# Swapping side chains on a minibinder for L-dopachrome isomerase

The target is L-dopachrome isomerase from the red algal family Cyanidiaceae, or possibly one domain of it. Its site is built from loops that mix nonpolar rings with positively charged side chains.

Target sequence: MPAFTIKCNVELSKEKATALCKEASKVMADILGKPESFVTVTYEVPLAMTWDGNEEPAAVCMLLSLGTSSPEHNVKVSAKVAELLRKHCGVQPSRYYVEFVDPPRSDLGWNGRTFA

Starting minibinder, 94 residues: NERLRRIVEAFKEFAAEAYWQVESSDFSPASRKLLLKIFSEFSKPYMELRDKVNAGEVSEKEARKLIKELRKIKKKIKKELKKAKKELARRLAQ

Here is the predicted structure of the unmutated complex.
């Protein structure tokens, strides 16, 4: 079940943030080969964020997904994250990180159960 | 339309349980990949039907077309799940 979190110092309107989340949802489902109906995307604006000691547009992202941590997937996701952040937030490709988390099935809960 | 909402909810409930079985089982990599692909085929028409029903923007003809597509894919998911479970059961019995 993919969960993609975007933490970015660019303040977007609700409409623009929602559009980014909807586009990201389709991108992640496609790359990971998982149904979009189980994808969630969050856009957060932190109180403060610096990169290279300044407050220019930057982002830190995380993709949580079961059984999809592979070099091939991670490269594709990173490339698409760079594209999404530039298009929607004006973040340059050198000013983001994305972390990939593939936890044990026992460590992900959903629908009153874990995936164990 | 309450009937259509109940149908959408039934597809959601089916998909939730079937997806859980795929992600929580030790199916072969090939079986897992195939099932997830079929779920992706299910996801698009499901989300379309859900969104249109919630917005009150679906005709009876359009709803019937999407429901038929979803039922066909649901049948395919059930068939492949059954196959994957049998393969897993054989492996565990050894």
């Amino acid at each position: 079940m993919p969960a993609f979190t975007i933490k970015c110092n660019v303040e977007l309107s609700k409409e623009k943030a929602t559009a980014l989340c909807k586009e990201a949802s389709k991108v992640m489902a496609d790359i990971l080969g998982k149904p979009e109906s189980f994808v969630t995307v969050t856009y957060e604006v932190p109180l403060a964020m610096t990169w290279d000691g300044n407050e220019e547009p930057a982002a830190v992202c995380m993709l949580l997904s079961l059984g999809t941590s592979s070099p091939e997937h991670n490269v594709k996701v990173s490339a698409k994250v760079a594209e999404l952040l530039r298009k929607h937030c004006g973040v340059q490709p050198s000013r983001y990180y994305v972390e990939f988390v593939d936890p044990p099935r026992s460590d992900l809960g959903w629908n009153g159960r874990t995936f164990a | 339309n309450e009937r259509l909402r109940r149908i959408v909810e039934a597809f959601k409930e089916f998909a939730a349980e079937a997806y859980w079985q795929v992600e929580s089982s030790d199916f072969s990599p090939a079986s897992r990949k195939l099932l997830l692909k079929i779920f992706s085929e299910f996801s698009k028409p499901y989300m379309e039907l859900r969104d249109k029903v919630n917005a009150g923007e679906v005709s009876e003809k359009e709803a019937r077309k999407l429901i038929k597509e979803l039922r066909k894919i649901k049948k395919k998911i059930k068939k492949e799940l059954k196959k994957a479970k049998k393969e897993l059961a054989r492996r565990l019995a050894q």

Every structure, gain, loss and tie described here is computed rather than measured.

At the start, the binder's first helix sets Tyr19 against target Met1, Pro35 and Phe38, while its second helix lies along target Pro35 to Ser37. Binder Glu17, Glu23 and Asp26 form salt bridges with target Arg113, Lys34 and Arg105, respectively. Each design is compared with the parent sequence, meaning the best so far.

## p.Trp20Phe + p.Leu36Met

How does p.Trp20Phe + p.Leu36Met change affinity? It is predicted to raise it, and both swaps carry forward.

Binder Phe20 gives up tryptophan's hydrogen bond to the target's Thr114 backbone but nestles against Trp110, Arg113, Thr114 and Phe115. On the second helix, binder Met36 only grazes the target, as leucine does. Either swap could account for the gain.

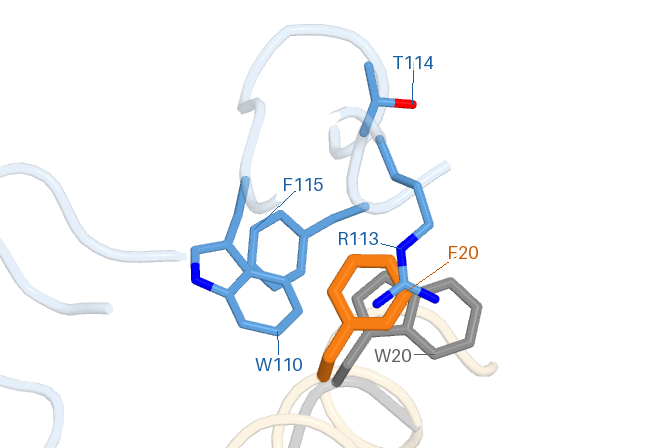
The p.Trp20Phe swap, old side chain gray and new orange, with target Trp110, Arg113, Thr114 and Phe115 in blue. These views use one predicted model apiece and draw its polar contacts as dashes; the text counts only contacts that most of the models share.

## p.Met36Ser

Would p.Met36Ser be worth keeping? No, predicted binding declines sharply.

Serine hydrogen-bonds to the backbone of target Gly33, which methionine merely brushes. Elsewhere, binder Glu23 leaves target Leu66 and binder Tyr46 leaves target Ser37. Methionine's long nonpolar chain may help seat the helices.

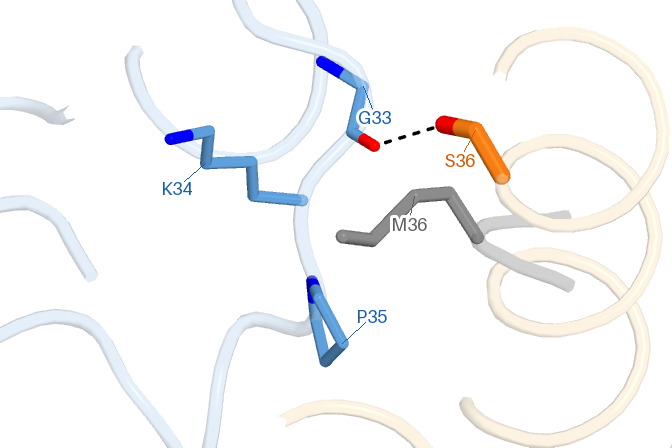
The p.Met36Ser swap beside target Gly33, Lys34 and Pro35.

## p.Glu23Asp + p.Met36Val

Is it true that p.Glu23Asp + p.Met36Val leaves binding unaffected? No, modelled binding drops steeply.

The binder cannot be placed reliably, so its new contacts are unknown. Aspartate shortens the side chain that reaches target Lys34, and valine shortens the one near target Gly33 and Pro35.

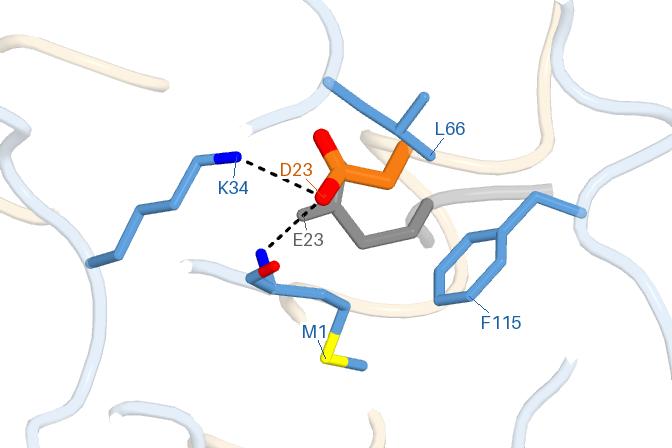
The p.Glu23Asp swap with target Met1, Lys34, Leu66 and Phe115.

## p.Ala15Ile + p.Met36Asn

Were the binder to carry p.Ala15Ile + p.Met36Asn, how would it fare? Likely far worse than the parent sequence.

Binder Ile15 rests on target Phe38, which alanine hardly reaches. Binder Asn36 still skims target Gly33 and Pro35, but binder Glu23 and Ser43 lose their packing against target Leu66 and Pro35, respectively. Losing methionine is a plausible cause, though not isolated here.

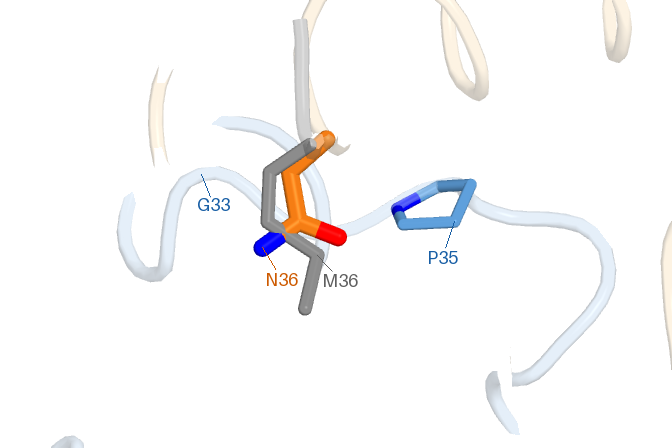
The p.Met36Asn swap near target Gly33 and Pro35.

## p.Lys12Asn + p.Ser24Leu

How does p.Lys12Asn + p.Ser24Leu look for binding? Poor: computed binding deteriorates greatly.

Binder position 12 has no lasting contact either way. Leucine keeps serine's contact with target Phe115 and adds Arg105, but binder Phe20 shifts from target Arg113 and Thr114 toward Met1 and Phe38. The extra bulk may displace the first helix.

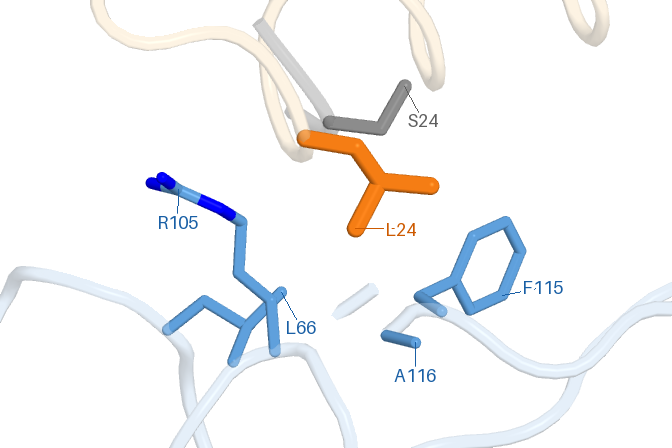
The p.Ser24Leu swap among target Leu66, Arg105, Phe115 and Ala116.

## p.Glu23Asn + p.Ser40Thr

Does p.Glu23Asn + p.Ser40Thr hold the target more firmly than the parent sequence does? No, less firmly, by prediction.

The binder's neutral Asn23 touches target Met1 and Phe115 but gives up Leu66 and the salt bridge to Lys34. Binder Thr40, like serine, makes only glancing contact. The missing charge pair seems the likelier cause.

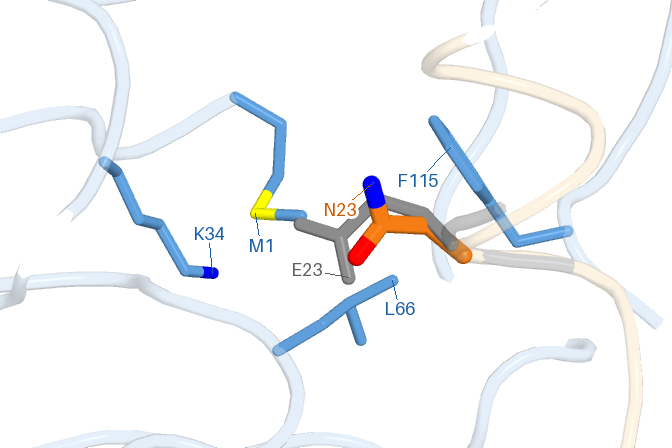
The p.Glu23Asn swap with target Met1, Lys34, Leu66 and Phe115.

## p.Phe39Leu

What does p.Phe39Leu do to affinity? It is predicted to leave it about the same, so the parent sequence stays.

Binder Phe39 leans on target Pro35, whereas the smaller leucine scarcely meets it. Close packing here appears dispensable.

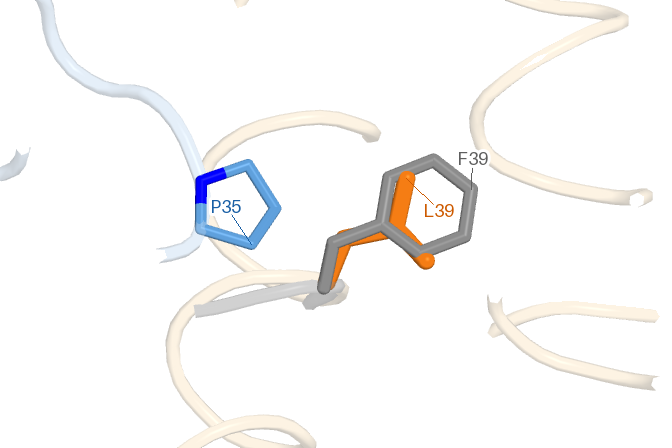
The p.Phe39Leu swap beside target Pro35.

## p.Ser24Phe

If adopted, would p.Ser24Phe earn its place? No, modelled binding falls a long way.

Phenylalanine touches target Phe115 as serine does, but binder Phe20 loses target Thr114. Made alone, this swap strengthens the inference that binder position 24 has little spare room.

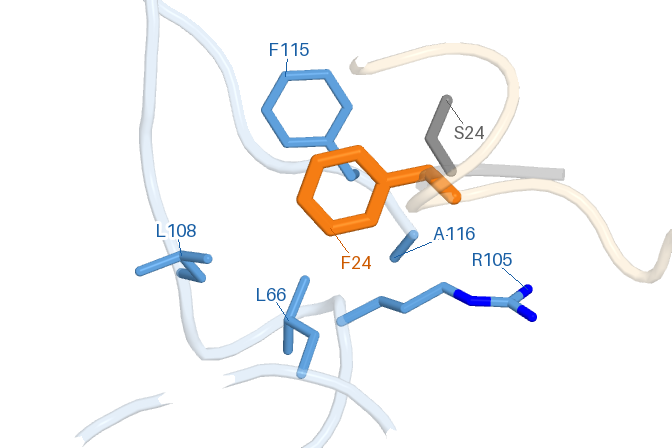
The p.Ser24Phe swap among target Leu66, Arg105, Leu108, Phe115 and Ala116.

## p.Glu17Lys + p.Glu23Asp

Would binding be unaffected by p.Glu17Lys + p.Glu23Asp? No, it is expected to drop severely.

No dependable arrangement of the complex emerges. Lysine puts a positive charge where binder Glu17 pairs with target Arg113, so repulsion is plausible, and the shorter acid facing target Lys34 may add to the cost.

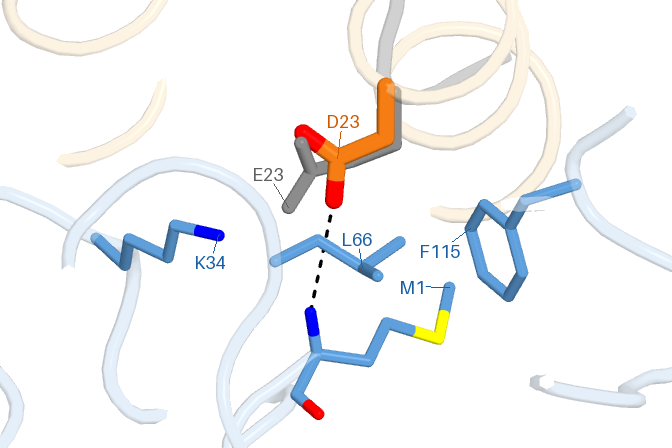
The p.Glu23Asp swap with target Met1, Lys34, Leu66 and Phe115.

## p.Glu23Asp + p.Phe39Ile

How would a design carrying p.Glu23Asp + p.Phe39Ile fare? Likely much worse than the parent sequence.

Binder Asp23 keeps the salt bridge to target Lys34, and binder Ile39 still meets target Pro35. Binder Ser43, however, loses its packing with target Pro35 and its hydrogen bond to the Ser37 backbone. Since new hydrogen bonds form elsewhere, the contacts do not readily explain so large a loss.

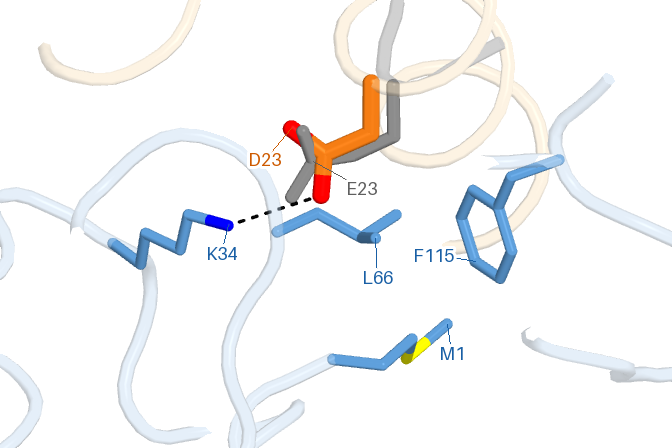
The p.Glu23Asp swap beside target Met1, Lys34, Leu66 and Phe115.

## p.Lys12Tyr

How does p.Lys12Tyr look for binding? Promising: predicted binding improves, and the swap joins the parent sequence.

Where lysine finds no stable partner, binder Tyr12 settles against target Phe38. Pairing aromatic rings probably buries more nonpolar surface, apparently outweighing the contacts that binder Ser43 and Tyr46 lose around target Pro35 and Ser37.

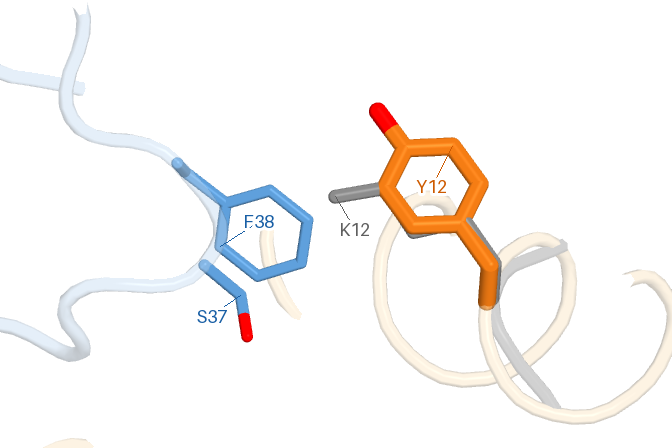
The p.Lys12Tyr swap near target Ser37 and Phe38.

## p.Ala15Val + p.Arg32Glu

Is the target bound more firmly with p.Ala15Val + p.Arg32Glu? No, the computed grip is weaker.

Binder Val15, like alanine, only brushes target Phe38. Replacing binder Arg32 removes a positive charge near target Lys34, which ought to ease repulsion, but glutamate forms no lasting contact. The contacts leave this decline unexplained.

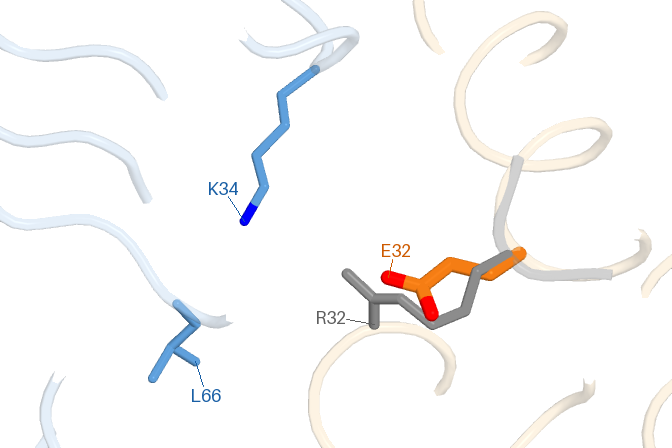
The p.Arg32Glu swap with target Lys34 and Leu66.

## p.Phe20Ile + p.Ser24Arg

How does p.Phe20Ile + p.Ser24Arg change affinity? It is predicted to lower it greatly.

Binder Ile20 retains target Trp110 and Phe115 but loses Arg113 and Thr114. Binder Arg24 stays on target Phe115 and adds hydrogen bonds with Arg105 and Ala116. These seemingly cannot offset the missing ring, the added bulk, or both.

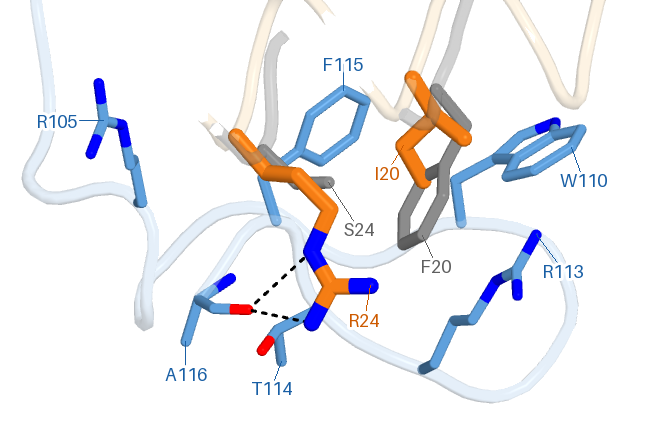
The p.Phe20Ile + p.Ser24Arg swaps with target Arg105, Trp110 and Arg113 through Ala116.

## p.Met36Ile

Would p.Met36Ile be worth adopting? No, modelled binding declines heavily.

Both side chains lightly touch target Gly33, Lys34 and Pro35, so contacts reveal little. Being nonpolar is evidently not enough. Methionine's length and flexibility may suit this spot better than a shorter, branched chain.

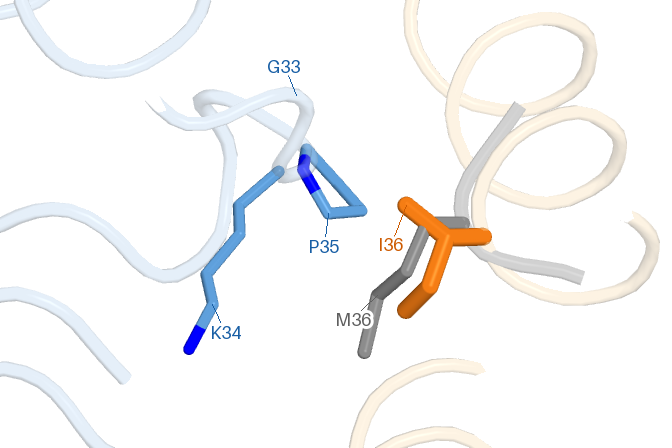
The p.Met36Ile swap beside target Gly33, Lys34 and Pro35.

## p.Phe42His + p.Pro45Val

Is it true that p.Phe42His + p.Pro45Val leaves binding unchanged? No, predicted binding rises, and both swaps carry forward.

Neither position steadily touches the target, before or after. Nearby, though, binder Ser43 regains its packing with target Pro35 and its hydrogen bond to the Ser37 backbone. Proline disrupts helices, so replacing it may steady the second helix, although histidine could also contribute.

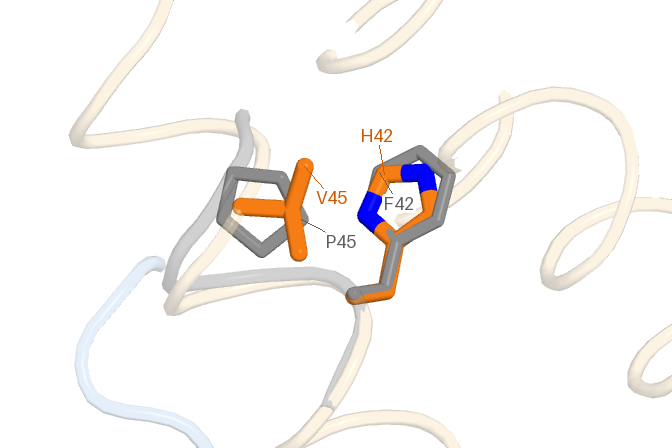
The p.Phe42His + p.Pro45Val swaps, with no target residue near enough to draw.

## p.Ala16Met + p.Ser40Glu

Were the binder to carry p.Ala16Met + p.Ser40Glu, how would it compare? Likely far worse than the parent sequence.

Binder Met16 meets target Phe38 and Trp110, which alanine already reaches. Binder Glu40 presses against target Gly33, whereas serine skims Lys34 and Pro35. Crowding or a poorly accommodated charge could be responsible, but the contacts do not settle it.

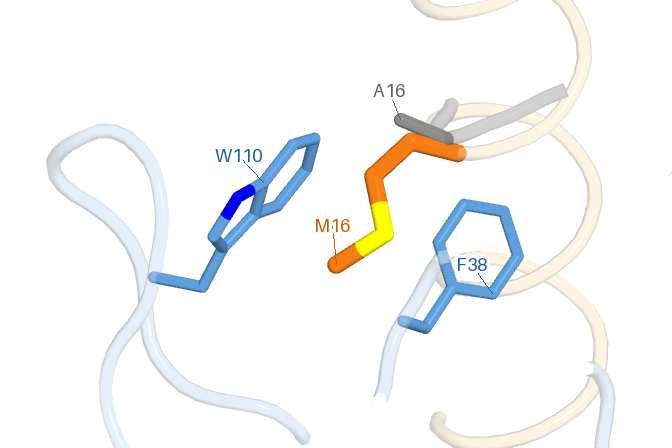
The p.Ala16Met swap with target Phe38 and Trp110.

## What this target wants from a binder

The best design carries p.Lys12Tyr + p.Trp20Phe + p.Leu36Met + p.Phe42His + p.Pro45Val. It is predicted to bind far better than the start, with a confidently modelled interface.

Its sequence: NERLRRIVEAFYEFAAEAYFQVESSDFSPASRKLLMKIFSEHSKVYMELRDKVNAGEVSEKEARKLIKELRKIKKKIKKELKKAKKELARRLAQ

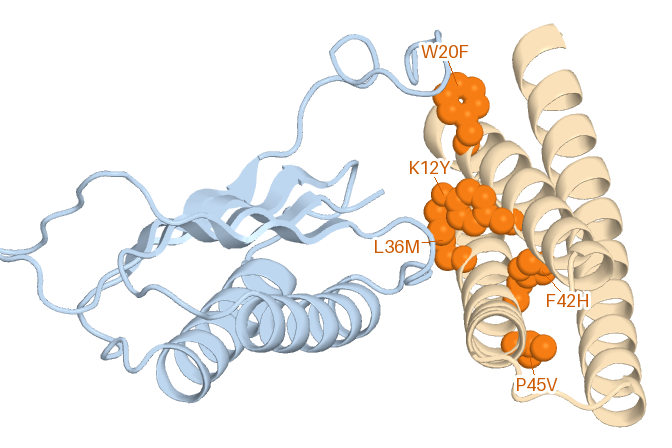
The whole complex, target pale blue and binder pale orange, with side chains that differ from the start as orange spheres.

The predictions favor an aromatic face on the binder's first helix: Tyr12 on target Phe38, Tyr19 across target Met1, Pro35 and Phe38, and Phe20 against target Trp110 and Phe115. Binder Glu17, Glu23 and Asp26 supply acids for target Arg113, Lys34 and Arg105. Small side chains appear to let this face sit close, with serine at binder position 24 and, less certainly, alanine at 16. The roles of binder Tyr19 and Asp26 rest on modelled contacts alone.

On the binder's second helix, the predictions favor methionine at 36 despite its faint contact, Ser43 hydrogen-bonding to target Ser37, and the binder's His42 and Val45 together. Binder position 39 accepts phenylalanine or leucine.

They argue against bulk at binder position 24 and against short polar or beta-branched residues at 36. Shortening or neutralizing binder Glu23, reversing the charge at 17 and removing the ring at 20 also look risky, though each appears only alongside another swap.